The target is a bacterial DUF427 domain-containing protein.

Target sequence: MTQHDSGSRPVHIPTAEYPITVTPTGRHVTVRVGGEVVAETDHALTLQEADRPAVQYIPMDDVNGELLSRTTTSSYCPFKGDAAYYTVTTAAGQTVADVIWTYEQPFPAVAAIAGHIAFYPDKADISVGQD

Starting nanobody sequence: QVQLVESGGGLVQPGGSLRLSCAASGFTDDIYQYAWFRQAPGKEREGVSWLRVRSGGTTYVDSVKDRFTISRHNANNTVYLQMNMLKPEDTAIYYCAARRGRFFGRSAEKYDYWGQGTQVTVSS

Co-folded model of the target and the binder:
């Protein structure tokens, strides 16, 4: 982008017809990429957006940052804001591109996910509350 | 800028206890982790325990697990390492370190601020 953005991107607020909730998961969450544990926490948040699959948001300080590289990929969600992305490289050298997203400055309706990241479930193995 | 000052080292018999203190001063608002590292003579510096500021979560290397406890006292911004059941293998200079990175970092090169160290000697 070589010009100033007009700042006129749509911003949506959740409604009764399209709700978004963020609540403590209340269970242990472990995330593996290429068989390697990348995150492990008792403090995850569950984001439920309408009828979409629930998403686990994991506190950044429970994620192994030595395996992560921030990329130039970005996206925009009218409910949540701008997303930034991270690639995981395992100790064995396997690279899984843009497997992690985060909203560094989330919109007020989802402010609780600040300081948290999420993993794509088709690129990572996410375990919630194992017996 | 952050300054870290360790204290509490000394000479102790095997099986004894020591409590190390690390007073943190300066602008600490962006510190997300504190850690204790140690370096024995002729060895590389190694991590001992880590404390996550936001969650309060702690991590220990296996060799000190159940003997050492890391903690932080918010009011005086001091990090402690309680060391029990000390062994000759625990002899080292102990360093307090602080990290600004939002993600968890275990390795010494990930730490931004370091104390000057305090000597712990466990000798029969």

All structures and outcomes here are computed rather than measured, so every effect on binding is a prediction.

## Mutant S55P

Variant S55P, in the binder's CDR2, has far lower predicted affinity than its parent, the starting design. S55 only grazes target H43, D61 and D62, yet the mutant cannot be placed reliably on the target. Proline restricts the backbone and removes its NH, so it may distort the loop.

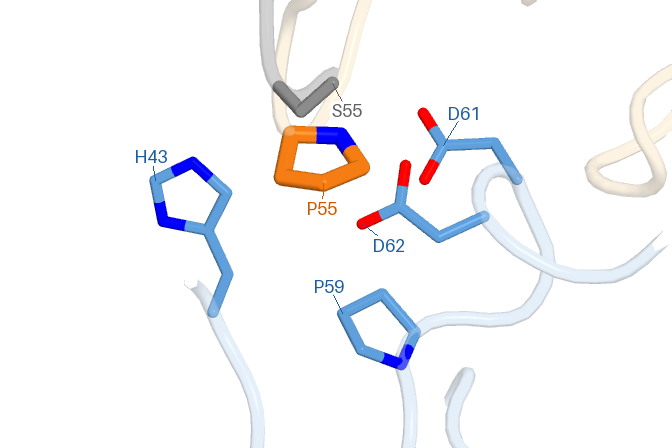
S55P overlaid on the parent's pose near target H43, P59, D61 and D62, with the old side chain gray, the new one orange and target residues blue. Dashes in these pictures mark polar contacts in a single prediction; some don't hold up in repeat predictions, and the text doesn't count them.

## Mutant F103V

In the model, the CDR3 mutation F103V renders the binder far less sticky toward the target. F103 nestles among target M60, V63, G65, L68, Y86 and I117, a largely hydrophobic pocket. Valine yields no dependable binding mode; although nonpolar, it is probably too short to fill this space.

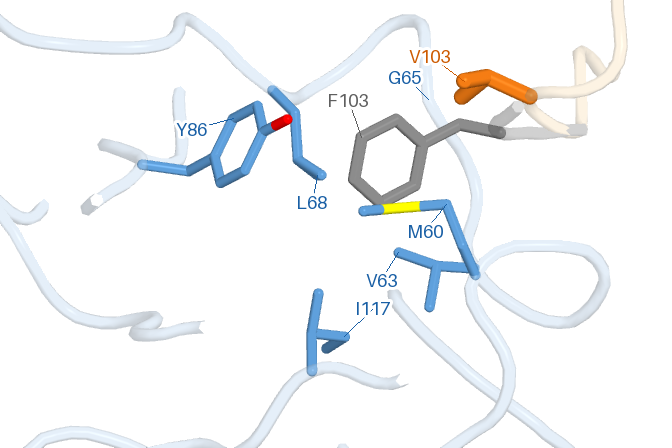
F103V with target M60, V63, G65, L68, Y86 and I117.

## Mutant R102I

The R102I variant, altered in CDR3, is expected to bind about as strongly as the parent. Both residues lie against target M60 and form a main-chain hydrogen bond with the backbone of target D61. Neither contact seems to need arginine's charge. With no gain, the starting design remains the parent.

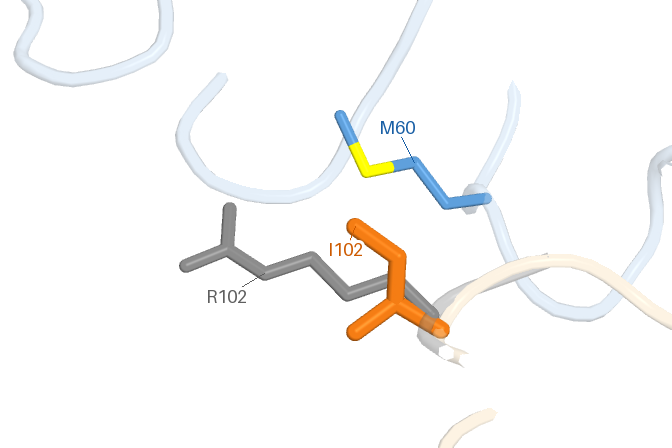
R102I beside target M60.

## Mutant K110H

Predicted affinity is higher with K110H, in CDR3. Histidine rests against target E66, as lysine does. Elsewhere, binder S55 gains a hydrogen bond to target D61, while binder R102 loses its backbone bond to that residue. This exchange does not clearly explain the improvement. The mutant becomes the parent.

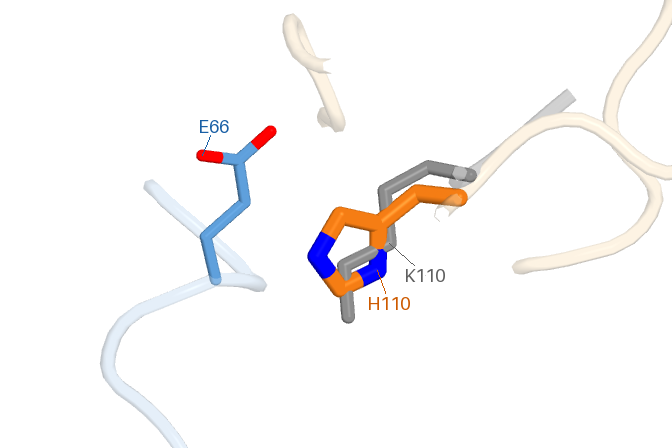
K110H beside target E66.

## Mutant F103Y

F103Y leaves the modeled binder much less able to hold the target. Phenylalanine occupies the hydrophobic pocket, whereas the tyrosine mutant has no convincing docked position. The only addition is a hydroxyl, which may be too bulky or too costly to bury. Together with F103V, this suggests a pocket closely matched to phenylalanine.

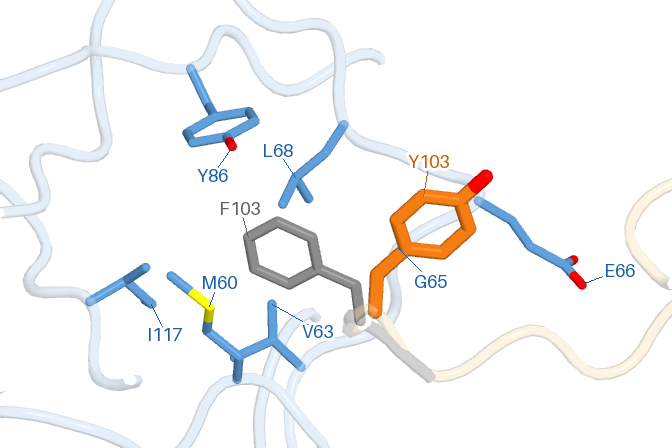
F103Y overlaid on the parent's pose among target M60, V63, G65, E66, L68, Y86 and I117.

## Mutant S107N

The S107N variant, in CDR3, is predicted to bind less strongly. S107 hydrogen-bonds to target E66 through both backbone and side chain. Asparagine keeps the backbone bond, but its side chain merely touches E66, suggesting that the short hydroxyl is better placed for the carboxylate. At target D61, a bond from the binder's R54 backbone replaces the one from S55.

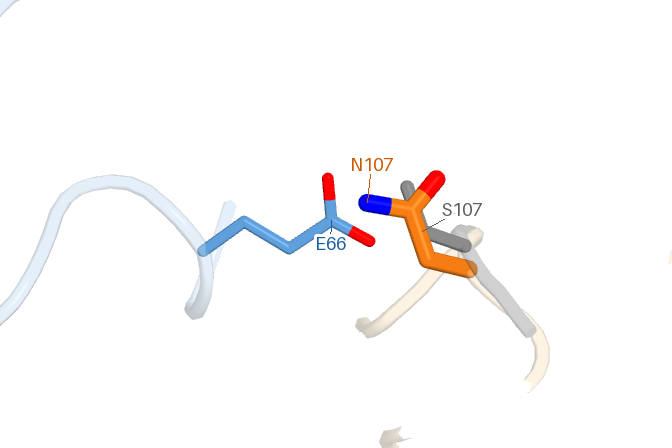
S107N beside target E66.

## Mutant R54S

Variant R54S, in CDR2, has lower computed affinity than the parent. Both residues make only marginal contact with target D61, so the contacts do not explain the loss. Arginine may offer longer-range attraction to this acidic surface.

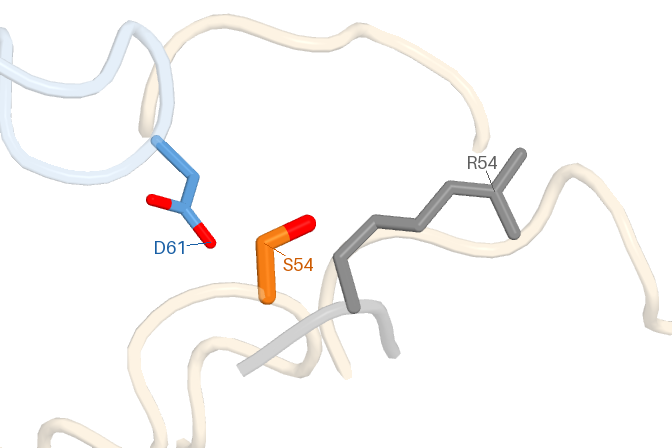
R54S near target D61.

## Mutant R52N/R102T/S107R

Together, R52N, R102T and S107R make the binder far less sticky in the model. In the parent, R52 of CDR2 forms a salt bridge with target D62 and a hydrogen bond to the backbone of target D61. Binder R102 meets target M60, and binder S107 bonds to target E66. The mutant has no reliable placement. Losing the salt bridge is a plausible cause, but the mutations' effects cannot be separated.

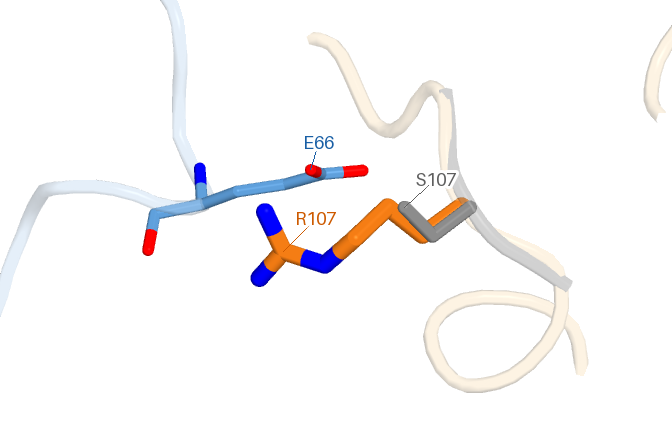
S107R overlaid on the parent's pose beside target E66.

## Mutant G105R

The G105R variant, in CDR3, is expected to bind far more weakly. Glycine scarcely reaches target E66, whereas arginine presses against target G65 and E66 and hydrogen-bonds to the G65 backbone. Other contacts shift: binder R54 gains contacts with target D61 and binder S55 switches its bond to target D62, but binder R52 loses its bond to the D61 backbone and binder H110 leaves E66. The bulky side chain may make its new contacts at the cost of unseating the wider interface.

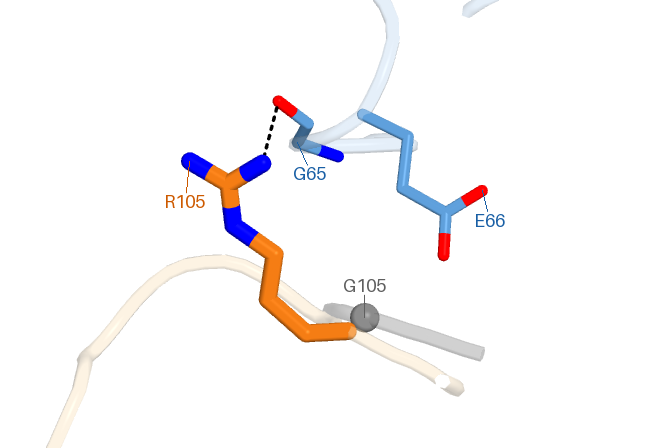
G105R beside target G65 and E66.

## Mutant R54S/S107D/H110K

Predicted affinity is lower for the combination of R54S, S107D and the reversion H110K. Binder D107 gives up serine's hydrogen bonds to target E66 and sets a negative charge beside it, which is probably repulsive. Binder K110 still touches E66. In CDR2, the V53 and S54 backbones gain bonds to target D61, and S55 settles against target H43 and P59. Since serine at 54 and lysine at 110 are already disfavored individually, the aspartate cannot take all the blame.

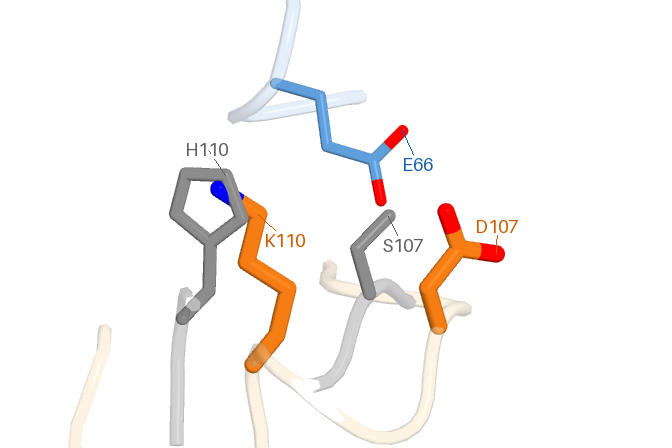
S107D and H110K around target E66.

## Mutant R102S/F104R/R106N

In the model, the CDR3 mutations R102S, F104R and R106N greatly loosen the binder's hold. The parent's R102 lies against target M60, its F104 pairs backbone to backbone with target V63 and G65, and its R106 backbone bonds to target E66. No trustworthy complex emerges for the mutant. Side chains may support these main-chain bonds by shaping the loop, though no single mutation is isolated.

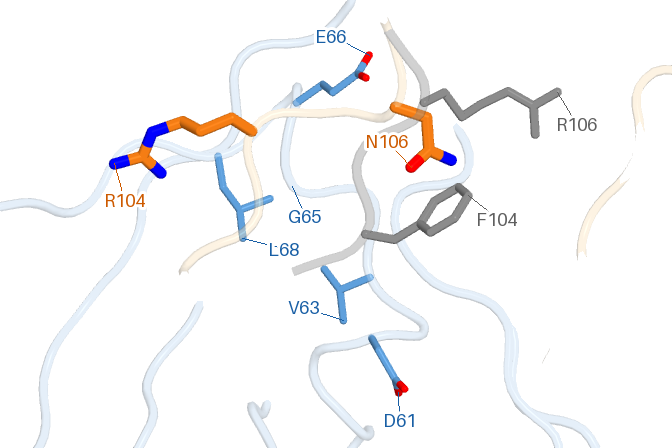
F104R and R106N overlaid on the parent's pose near target D61, V63, G65, E66 and L68.

## Mutant S55R/G105A/R106K

The variant carrying S55R, G105A and R106K is predicted to bind more strongly. Binder R55 trades serine's hydrogen bond to target D61 for contact with target H43. Binder A105 now rests on target E66, and binder K106 preserves the backbone bond to it. A methyl group apparently fits at 105 where arginine is disruptive, but the gain belongs to the set as a whole. All three mutations join K110H in the parent.

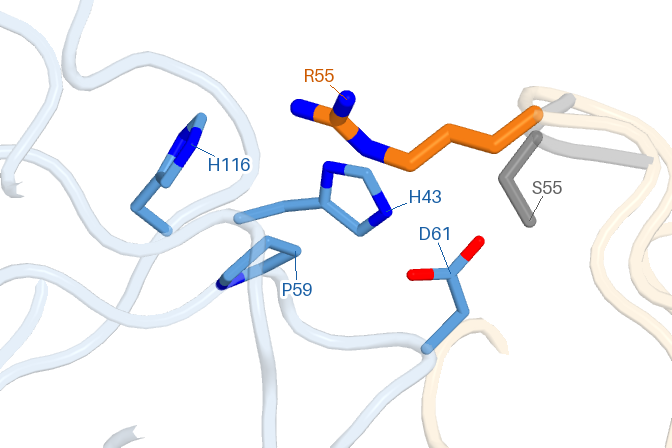
S55R with target H43, P59, D61 and H116.

## Mutant R52K

Variant R52K has higher computed affinity than the parent. Lysine retains arginine's contacts, including the hydrogen bond to the target's D61 backbone and the salt bridge with target D62. The difference appears at binder R55, which gains contact with target P59 and salt bridges with D61 and D62. The slimmer lysine may give R55 room to reach the acidic pair. R52K is carried forward.

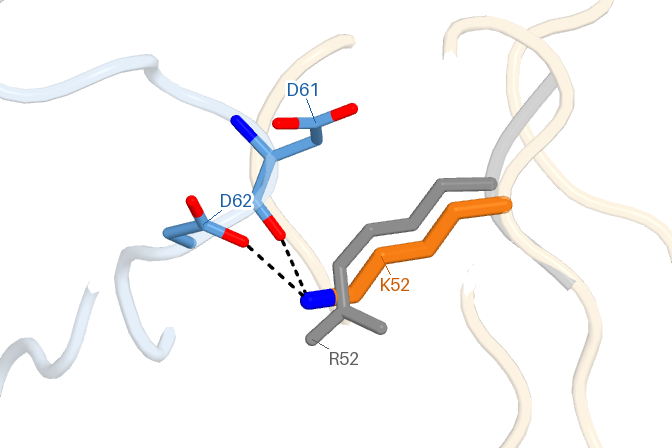
R52K beside target D61 and D62.

## Mutant R55S/A105K/S107T

Combining R55S, A105K and S107T renders the modeled binder far less sticky. The parent uses R55 at target H43, P59, D61 and D62, and A105 and S107 at target E66; the mutant's placement is too uncertain to assign contacts. Serine cannot supply the salt bridges, and lysine at 105 may crowd the interface as arginine seems to. The effect of threonine alone is unknown.

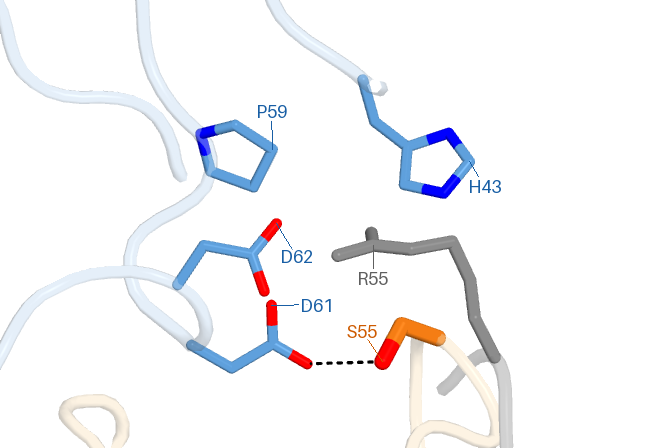
R55S with target H43, P59, D61 and D62.

## Mutant F103I/F104N/A105Y

The variant with F103I, F104N and A105Y is expected to bind much less strongly. Within the target's pocket, binder I103 reaches only M60 and Y86. Binder N104 keeps the backbone bond to target G65 but loses that to V63, while binder Y105 leans on target G65 and E66.

Elsewhere, binder R55 loses its contact with target P59 and its salt bridge with D61, and binder H110 leaves E66. A salt bridge from binder R54 to target D61 and contact between binder R102 and target G115 do not compensate. An underfilled pocket and crowding at 105 would both fit the earlier mutants.

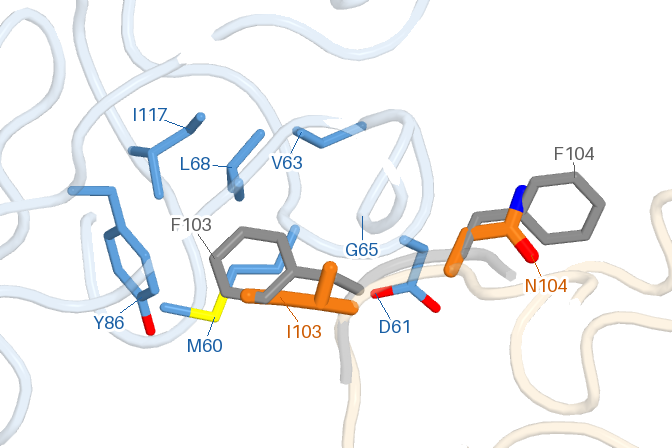
F103I and F104N with target M60, D61, V63, G65, L68, Y86 and I117.

## What the target favors

The best design carries R52K, S55R, G105A, R106K and K110H. It is predicted to bind far better than the starting nanobody, with a confidently modeled interface.

Final sequence: QVQLVESGGGLVQPGGSLRLSCAASGFTDDIYQYAWFRQAPGKEREGVSWLKVRRGGTTYVDSVKDRFTISRHNANNTVYLQMNMLKPEDTAIYYCAARRGRFFAKSAEHYDYWGQGTQVTVSS

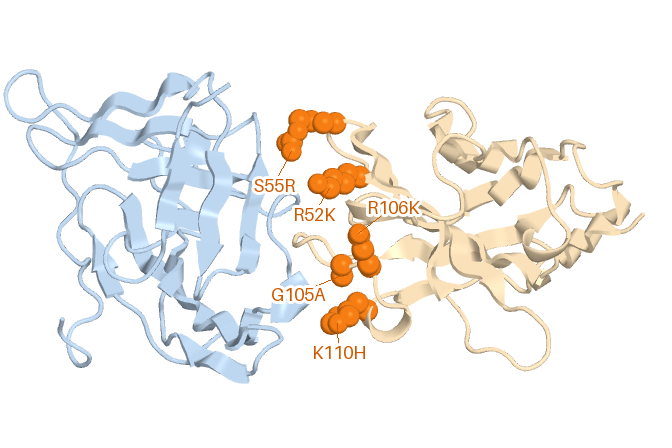
The final complex, with the target pale blue, the binder pale orange and side chains that differ from the start as orange spheres.

The predictions favor a hydrophobic anchor flanked by partners for acidic residues. Phenylalanine at binder position 103 fills the pocket lined by target M60, V63, G65, L68, Y86 and I117, while the binder's F104 backbone pairs with target V63 and G65. Binder position 102 is more permissive, accepting arginine or isoleucine against target M60.

Near target D61 and D62, the models prefer a basic CDR2, with lysine at 52 and arginine at 54 and 55. Around target E66, they favor a binder with a small residue at 105, a backbone hydrogen bond from 106, serine at 107 and histidine at 110. The benefit of binder R55, A105 and K106 is established only as a group.

The predictions argue against proline at binder position 55, a smaller or hydroxyl-bearing residue at 103, bulk at 105, and asparagine or, less certainly, a negative charge at 107.